# Shaping a nanobody against a MarR-family regulator

An asparagine sits on a loop just past the end of a helix, with an amide side chain that can both give and accept hydrogen bonds. It belongs to our target, a MarR-family DNA-binding transcriptional regulator from Bacillota, and the binder facing it is a 116-residue nanobody. All structures and outcomes here are computational predictions, not measured results.

Target sequence: MQGLLQRFFSLHRPLLSKLNELLGEYNLSYSLWQVILYLKNNQPSSLVDIANYYDIEKPSITRRVHRLEEGLIVKTISGKDRREKIIELTEIGEELYKVCRERITELENNVVRDISENDQISTFETLTKIQKNITNEKEI

Starting nanobody: QVQLVESGGGLVQPGGRLRLSCAASGFTFSLATLQWYRQSPGTERELVAAIIIKLDKADYGDSVKGRFTISRDNAKTTVYLEMNSLKPEDTATYYCSAWDVEGKYWGRGTQVTVSS

The two are predicted to dock like this:
């Protein structure tokens, strides 16, 4: 499909801008939100797992986690294995996730207004398949 | 340019009360997380209480739950720590701290001494 990449990139900046504006009301950025979102779905987690999931350098994830710990949103859990730092959301972090999730869902609903439910489902499934093709690419 | 100024510390007998204040400026108060920490000589700084201003949600360290209350006055950009049923173990320098997406900021601290 010619022009597919241009279409994806043309959506990225305005969507990210709206997300940062929304998250800024809660003293967050999209980069901090990515950690919160990952933990909500995968906690307890190592920093390496988060870095691998987003394909982001571990030092960047480490910095984000440190800032969230300073804000009492994330905490380190003590375990027997001292090899890697293991983290999870605090009660404050869980509440912040809940509030921000509701606001993000409102944004998502507005973004897809006047688009049929069938097209929304088809788009979601298609994007998932495209993501798998990108991440499982052996030919390149 | 961030400024956090604590006041209200002092000497008090066991079982007494104190109210600490932290006047804040130089950041967007309504979006911040405001925190009280304390530190005794030879120990690490420990979290006492925190409030997320936007959510009006507070959290407390286990050793002070039920005795201390954090609150704020948005118009004065001031956070308070109401300390009741004070014990000698509460003797420490109390620090106000603010957290936002850009960084973490600290006040100079105010001394609280609980002694007979």
């Amino acid at each position: 499909m010619q022009g597919l990449l241009q279409r994806f990139f043309s959506l990225h900046r305005p969507l990210l801008s709206k997300l940062n504006e929304l998250l800024g009301e809660y003293n967050l950025s999209y980069s901090l939100w990515q950690v919160i979102l990952y933990l909500k779905n995968n906690q307890p987690s190592s920093l390496v797992d988060i870095a691998n999931y987003y394909d982001i350098e571990k030092p960047s994830i480490t910095r984000r986690v440190h800032r969230l710990e300073e804000g009492l949103i994330v905490k380190t859990i003590s375990g027997k294995d001292r090899r890697e730092k293991i983290i999870e959301l605090t009660e404050i972090g869980e509440e912040l996730y809940k509030v921000c999730r509701e606001r993000i869902t409102e944004l998502e609903n507005n973004v897809v207004r006047d688009i049929s439910e069938n097209d929304q489902i088809s788009t979601f499934e298609t994007l998932t398949k495209i993501q798998k093709n990108i991440t499982n690419e052996k030919e390149i | 340019q961030v400024q956090l100024v604590e006041s209200g510390g002092g000497l008090v007998q066991p079982g007494g009360r104190l109210r600490l204040s932290c006047a804040a400026s130089g950041f967007t108060f309504s979006l911040a997380t405001l925190q009280w920490y304390r530190q005794s000589p030879g120990t690490e700084r420990e979290l006492v209480a925190a409030i997320i201003i936007k959510l009006d949600k507070a959290d407390y360290g286990d050793s002070v739950k039920g005795r201390f209350t954090i609150s704020r006055d948005n118009a004065k950009t001031t956070v308070y720590l109401e300390m009741n049923s004070l014990k000698p173990e509460d003797t420490a320098t109390y620090y106000c701290s603010a957290w936002d997406v850009e960084g973490k900021y600290w006040g100079r601290g105010t001394q609280v001494t609980v002694s007979s």

Numbering runs sequentially along each chain, without an antibody scheme. That asparagine is the target's N27. At the start, the binder's CDR1 lies beside it and also reaches the target's E70 and L72. CDR2 rests against Y26, I92 and E95, while CDR3 meets N27 and the stretch from R67 to I73.

Each variant is compared with the template, meaning the best design so far. All changes are in the binder.

## Variant 1: A32N

A32N, in CDR1, is strongly disfavored by the calculation. The alanine only grazes the target's N27, and with asparagine there the model finds no convincing way to seat the nanobody. A larger, polar side chain may not fit, though there are no reliable new contacts to confirm this.

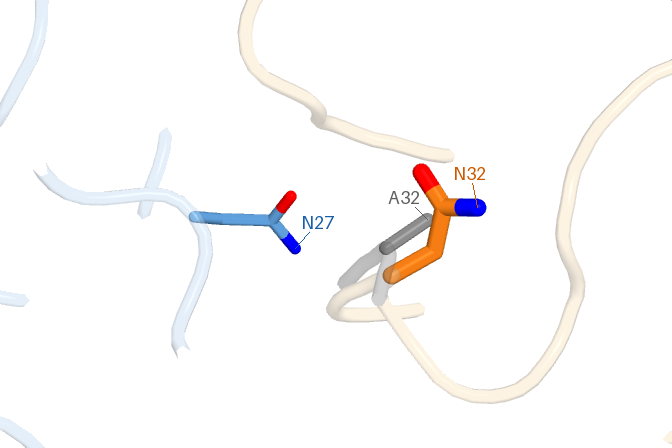
A32N beside target N27, with the old side chain in gray, the new one in orange and target residues in blue. Only one of the repeated predictions is pictured each time, with dashes for its possible hydrogen bonds; only those that persist from model to model count as bonds in the text.

## Variant 2: V101Q

V101Q, in CDR3, is favored by the calculation and becomes the template. Valine's backbone hydrogen-bonds to the target's N27 and R67. Glutamine keeps those bonds, packs against N27 and adds a hydrogen bond to the backbone of target L28. Its longer reach into this loop probably helps, even as binder K57 loses its salt bridge to target E95.

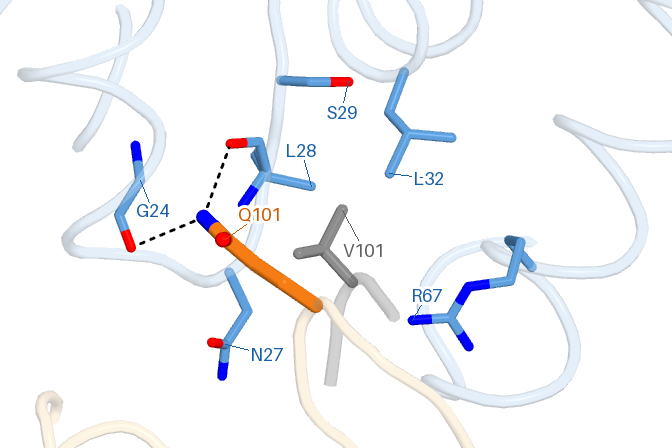
V101Q with target N27, L28, S29 and R67.

## Variant 3: A32P

A32P is disfavored. Like alanine, proline hardly meets the target's N27, but its neighbors shift. Binder L31 loses its backbone hydrogen bond to N27, and binder Q101 its bond to target L28, although some new packing appears elsewhere. Proline's rigid ring may distort this part of CDR1.

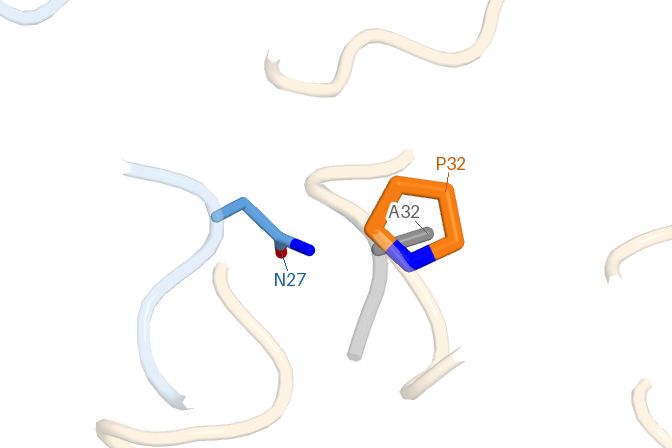
A32P next to target N27.

## Variant 4: K104Y

With K104Y in CDR3, the calculation has no preference, so lysine stays. Lysine packs against the target's E70 and hydrogen-bonds to its backbone, whereas tyrosine only packs. Binder Q101 also loses its backbone bond to target R67. Neither bond appears essential here.

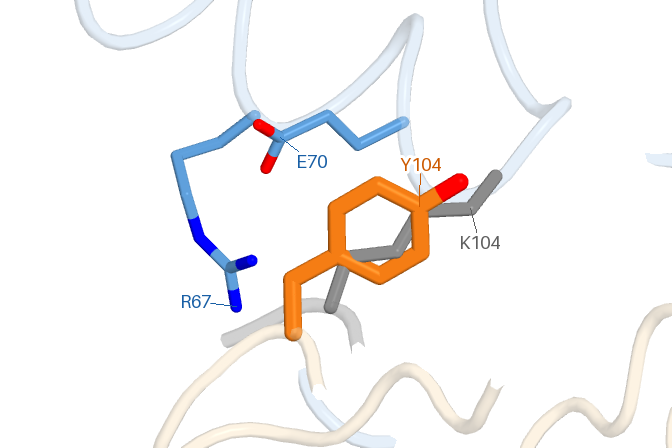
K104Y with target R67 and E70.

## Variant 5: K57H

K57H, in CDR2, comes out level with the template and is not kept. Either side chain lies against the target's E95, and binder K54 picks up packing on target E25. The lysine's salt bridge is already absent in the template, so giving up its charge may cost little.

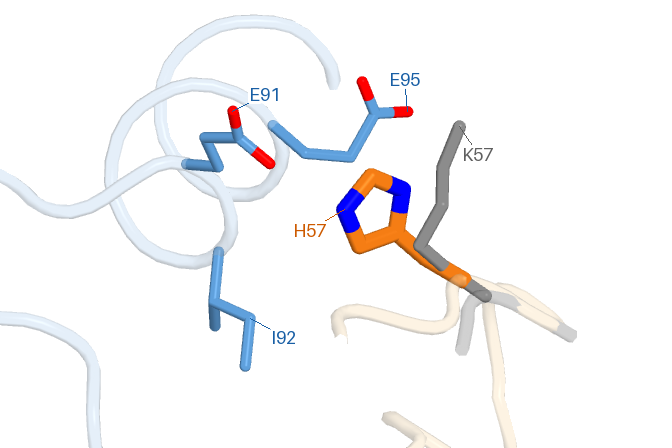
K57H near target E91, I92 and E95.

## Variant 6: W99F and Q101R

Together, W99F and Q101R are heavily disfavored. In the template, W99 spreads across the target's N27, R67, E70, G71 and I73 and hydrogen-bonds to the R67 backbone, while Q101 holds the N27 loop. The variant yields no trustworthy complex. Phenylalanine lacks tryptophan's ring NH, and arginine brings positive charge toward target R67, but their effects cannot be separated.

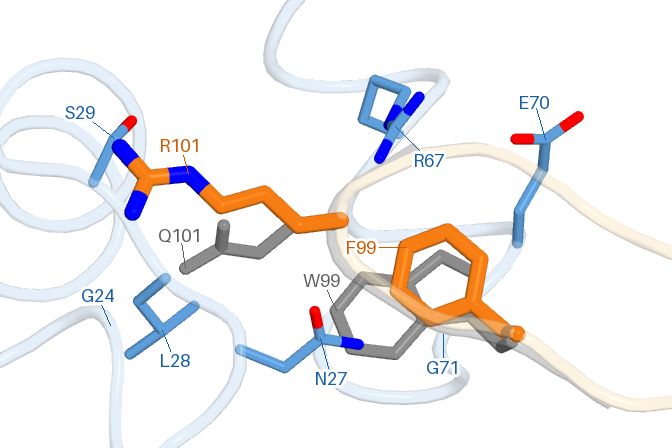
W99F and Q101R with target N27, L28, R67, E70 and G71.

## Variant 7: K54M

K54M, in CDR2, is a change the calculation disfavors. Methionine preserves lysine's packing on the target's Y26 but cannot form its salt bridge with E25. The binder's D100 and Q101 also lose hydrogen bonds to target R67 and L28, respectively. The missing charge is a plausible cause, although that salt bridge comes and goes among the models.

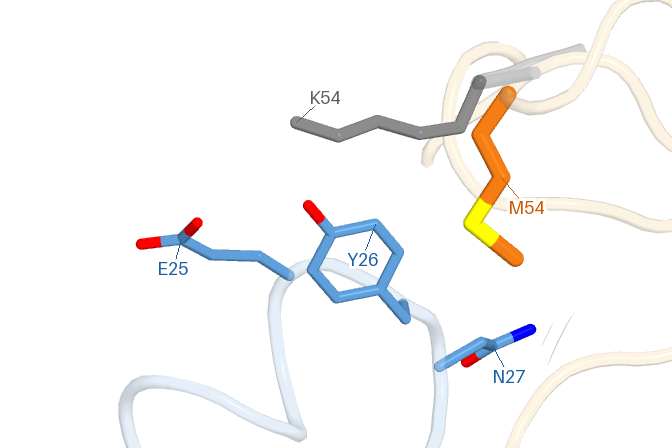
K54M with target E25, Y26 and N27.

## Variant 8: L31I and L55I

The pairing of L31I and L55I is favored, and both changes enter the template. In CDR1, I31 keeps leucine's backbone hydrogen bond to the target's N27 and adds packing on E25 and N27. In CDR2, I55 retains the contacts with target Y26 and V99 and extends to E95 and L96.

Isoleucine branches closer to the backbone than leucine, a shape that may suit these helix surfaces better. Neither change is tested alone, so the credit belongs to the pair.

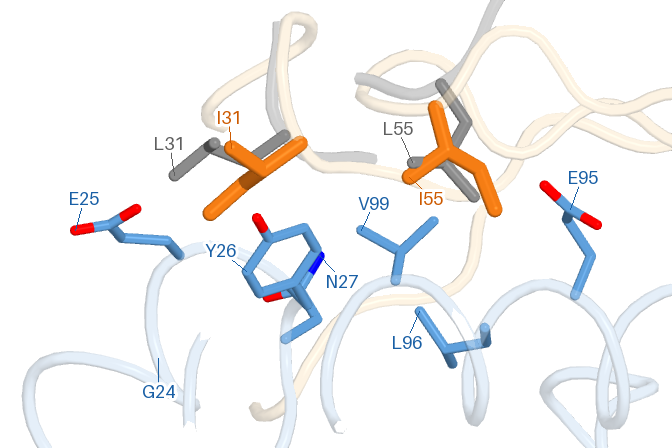
L31I and L55I with target E25, Y26, N27, E95, L96 and V99.

## Variant 9: Q101I

Q101I makes no appreciable difference, and glutamine remains. Isoleucine keeps the backbone bonds to the target's N27 and R67 and the packing on N27, but trades the hydrogen bond to L28 for packing against it. This suggests that reaching the loop, as both residues do better than valine, matters more than polarity.

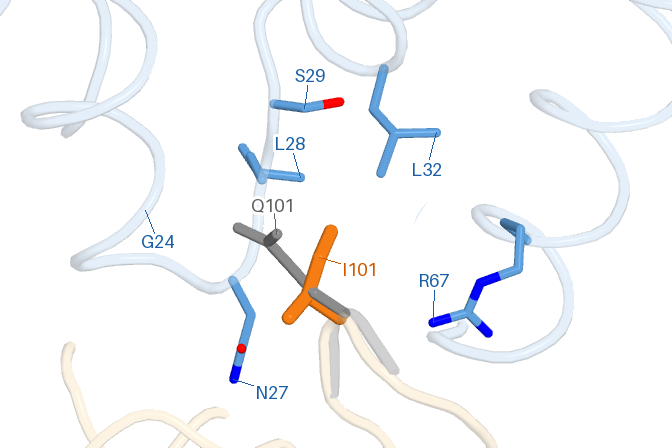
Q101I with target N27, L28, S29 and R67.

## Variant 10: G103D

G103D, in CDR3, is disfavored by the calculation. Glycine just brushes the target's R67, and aspartate forms no lasting contact with the target despite its opposite charge. Binder I52 also slips off target L96. The contacts explain little here, though the loop may need glycine's flexibility.

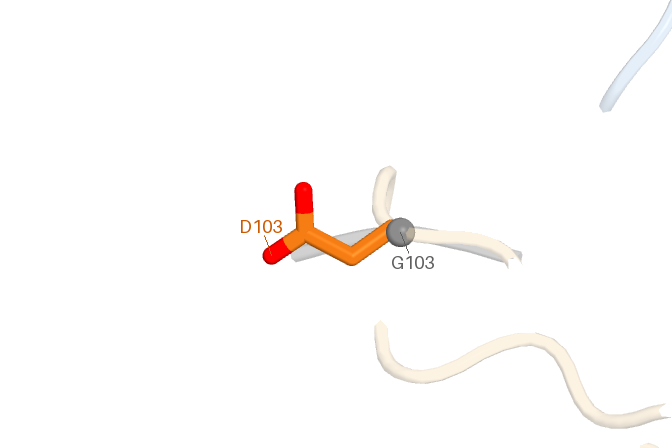
G103D, with the old binder overlaid on the new pose and no target residue near enough to draw.

## Variant 11: W99F and Q101D

When W99F is combined with Q101D, the calculation strongly disfavors the result. Phenylalanine still covers the target's R67, E70 and G71, but loses tryptophan's contacts with N27 and I73 and its hydrogen bond to the R67 backbone. Of glutamine's contacts, aspartate keeps only the backbone bond to N27.

Binder I31 and D100 lose backbone bonds too, while K54 gains a salt bridge to target E25. Two smaller side chains seem to loosen the center of the interface. W99F is shared with variant 6, which makes it a suspect without isolating it.

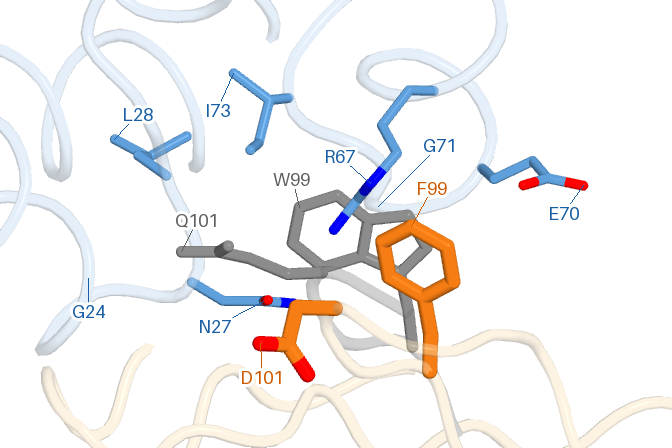
W99F and Q101D with target N27, L28, R67, E70, G71 and I73.

## Variant 12: D59Y

D59Y, by CDR2, is neither favored nor disfavored, and is not carried forward. Aspartate packs on the target's I92 but sits near the like-charged E91. Tyrosine removes that repulsion and packs on both, and binder K54 pairs with target E25. Losses may offset these gains: binder Q35 gives up its bond to target E70, and binder I55 leaves target E95 and L96.

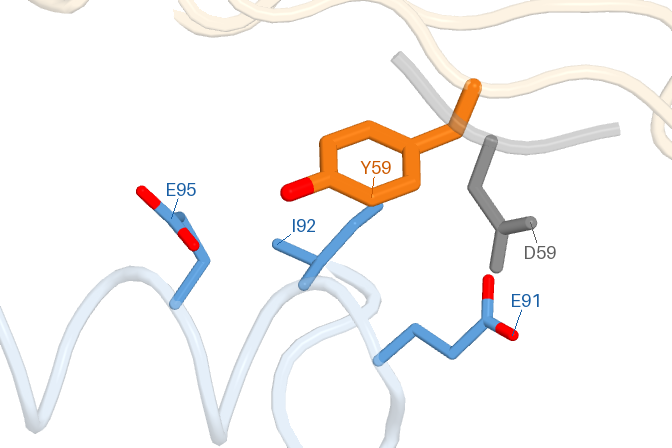
D59Y near target E91, I92 and E95.

## Variant 13: I52V

I52V, in CDR2, is favored by the calculation and joins the template. Valine, one carbon smaller, still packs on the target's I92 but no longer reaches L96. Meanwhile, binder K57 gains packing on target E91, and binder Q101 on target L28. Less bulk here may let the surrounding loops settle closer.

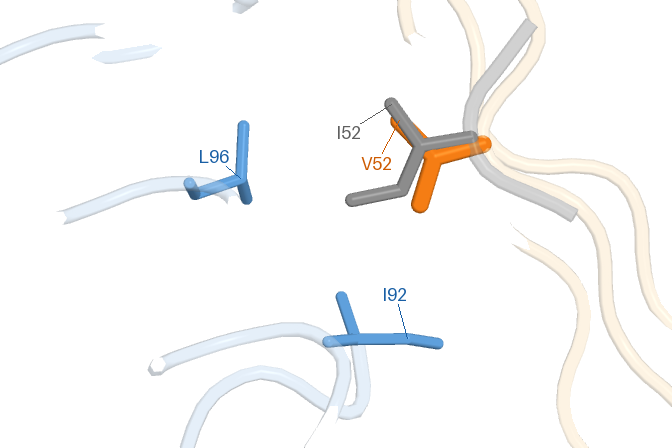
I52V with target I92 and L96.

## Variant 14: K104Y

On the updated template, K104Y again ends in a tie and is set aside. Tyrosine rests on the target's E70 without lysine's hydrogen bond to its backbone. Binder Q101 loses its packing on target L28 and its bond to R67, yet the design seems to absorb these losses.

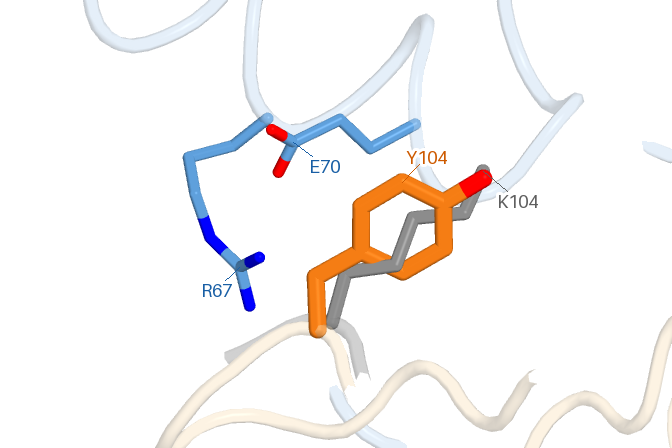
K104Y on the updated template, with target R67 and E70.

## Variant 15: K104T

K104T leaves the calculation indifferent, so the template stands. In place of lysine's packing and backbone bond at the target's E70, threonine hydrogen-bonds to R67 and E70. Binder Q101 loses the same contacts as with tyrosine. Position 104 apparently needs neither length nor positive charge.

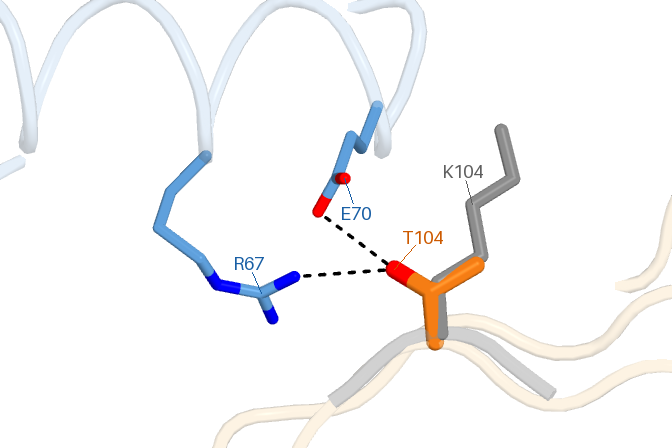
K104T with target R67 and E70.

## Variant 16: V52F and D59F

V52F with D59F is disfavored. F52 reaches beyond the target's I92 to G71 and I73, and F59 stays on I92 without aspartate's repulsion from E91. However, binder I55 loses target L96, and binder K57 loses target E91 and I92. Since tyrosine is tolerated at 59 and shrinking 52 helps, crowding at 52 is a reasonable guess, though the pair cannot prove it.

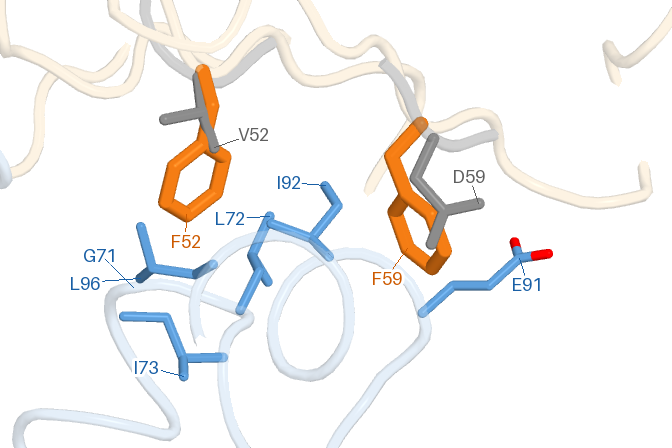
V52F and D59F with target G71, I73, E91, I92 and L96.

## Variant 17: Q35H

Q35H sits at the edge of CDR1, and the calculation disfavors it. Both residues pack on the target's L72, but only glutamine hydrogen-bonds to the E70 backbone. Histidine's stiffer ring probably cannot place a donor as well as the flexible amide does.

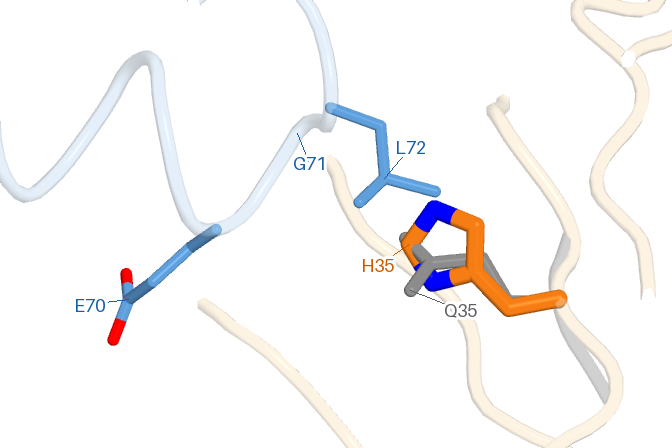
Q35H with target E70, G71 and L72.

## Variant 18: K104D

K104D is disfavored. Aspartate keeps lysine's packing on the target's E70 and gains a salt bridge with R67, but loses the backbone bond and sets a negative charge beside E70. Binder K57 also leaves target E95. Because uncharged tyrosine and threonine are tolerated here, repulsion is the likeliest explanation.

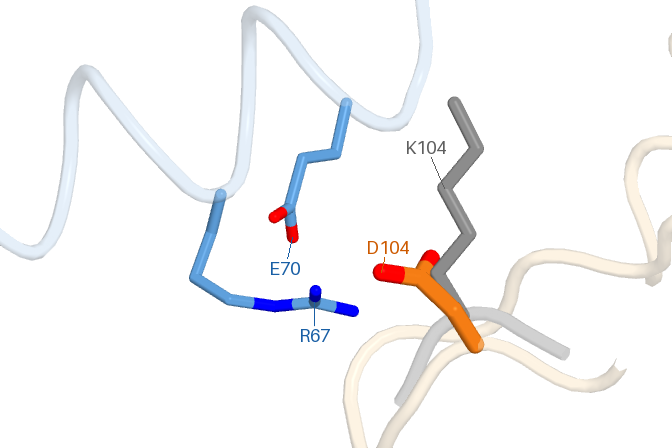
K104D with target R67 and E70.

## What this target wants

The best design is variant 13, carrying L31I, I52V, L55I and V101Q. The calculation favors it by a wide margin over the start and models its interface with confidence.

Final nanobody: QVQLVESGGGLVQPGGRLRLSCAASGFTFSIATLQWYRQSPGTERELVAAIVIKIDKADYGDSVKGRFTISRDNAKTTVYLEMNSLKPEDTATYYCSAWDQEGKYWGRGTQVTVSS

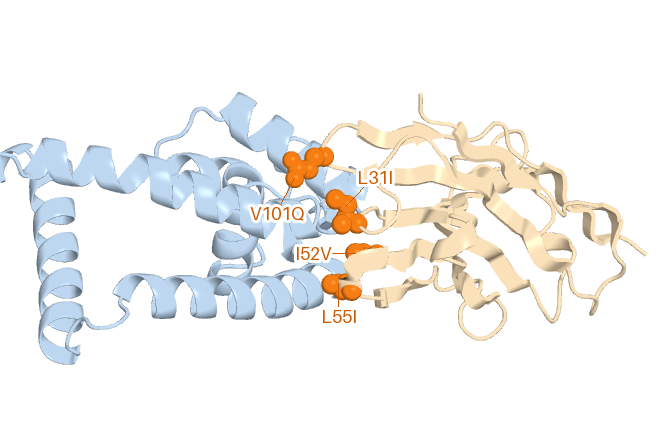
The final complex, with the target in pale blue, the binder in pale orange and side chains that differ from the start as orange spheres.

Around the target's N27 and L28, the predictions favor glutamine or isoleucine at binder position 101, with alanine kept at 32. Along the target's R67 to I73, they favor retaining the broad ring of binder W99 and the hydrogen-bonding amide of Q35.

On the neighboring helices, the predictions favor branched hydrophobic side chains: isoleucines at binder positions 31 and 55, tested as a pair, and a compact valine at 52 against target I92. Lysine is preferred to methionine at 54, near target E25. Binder positions 57, 59 and 104 allow some variety.

The predictions argue against asparagine or proline at 32, histidine at 35, aspartate at 103 or 104, paired phenylalanines at 52 and 59, and W99F combined with a charged residue at 101.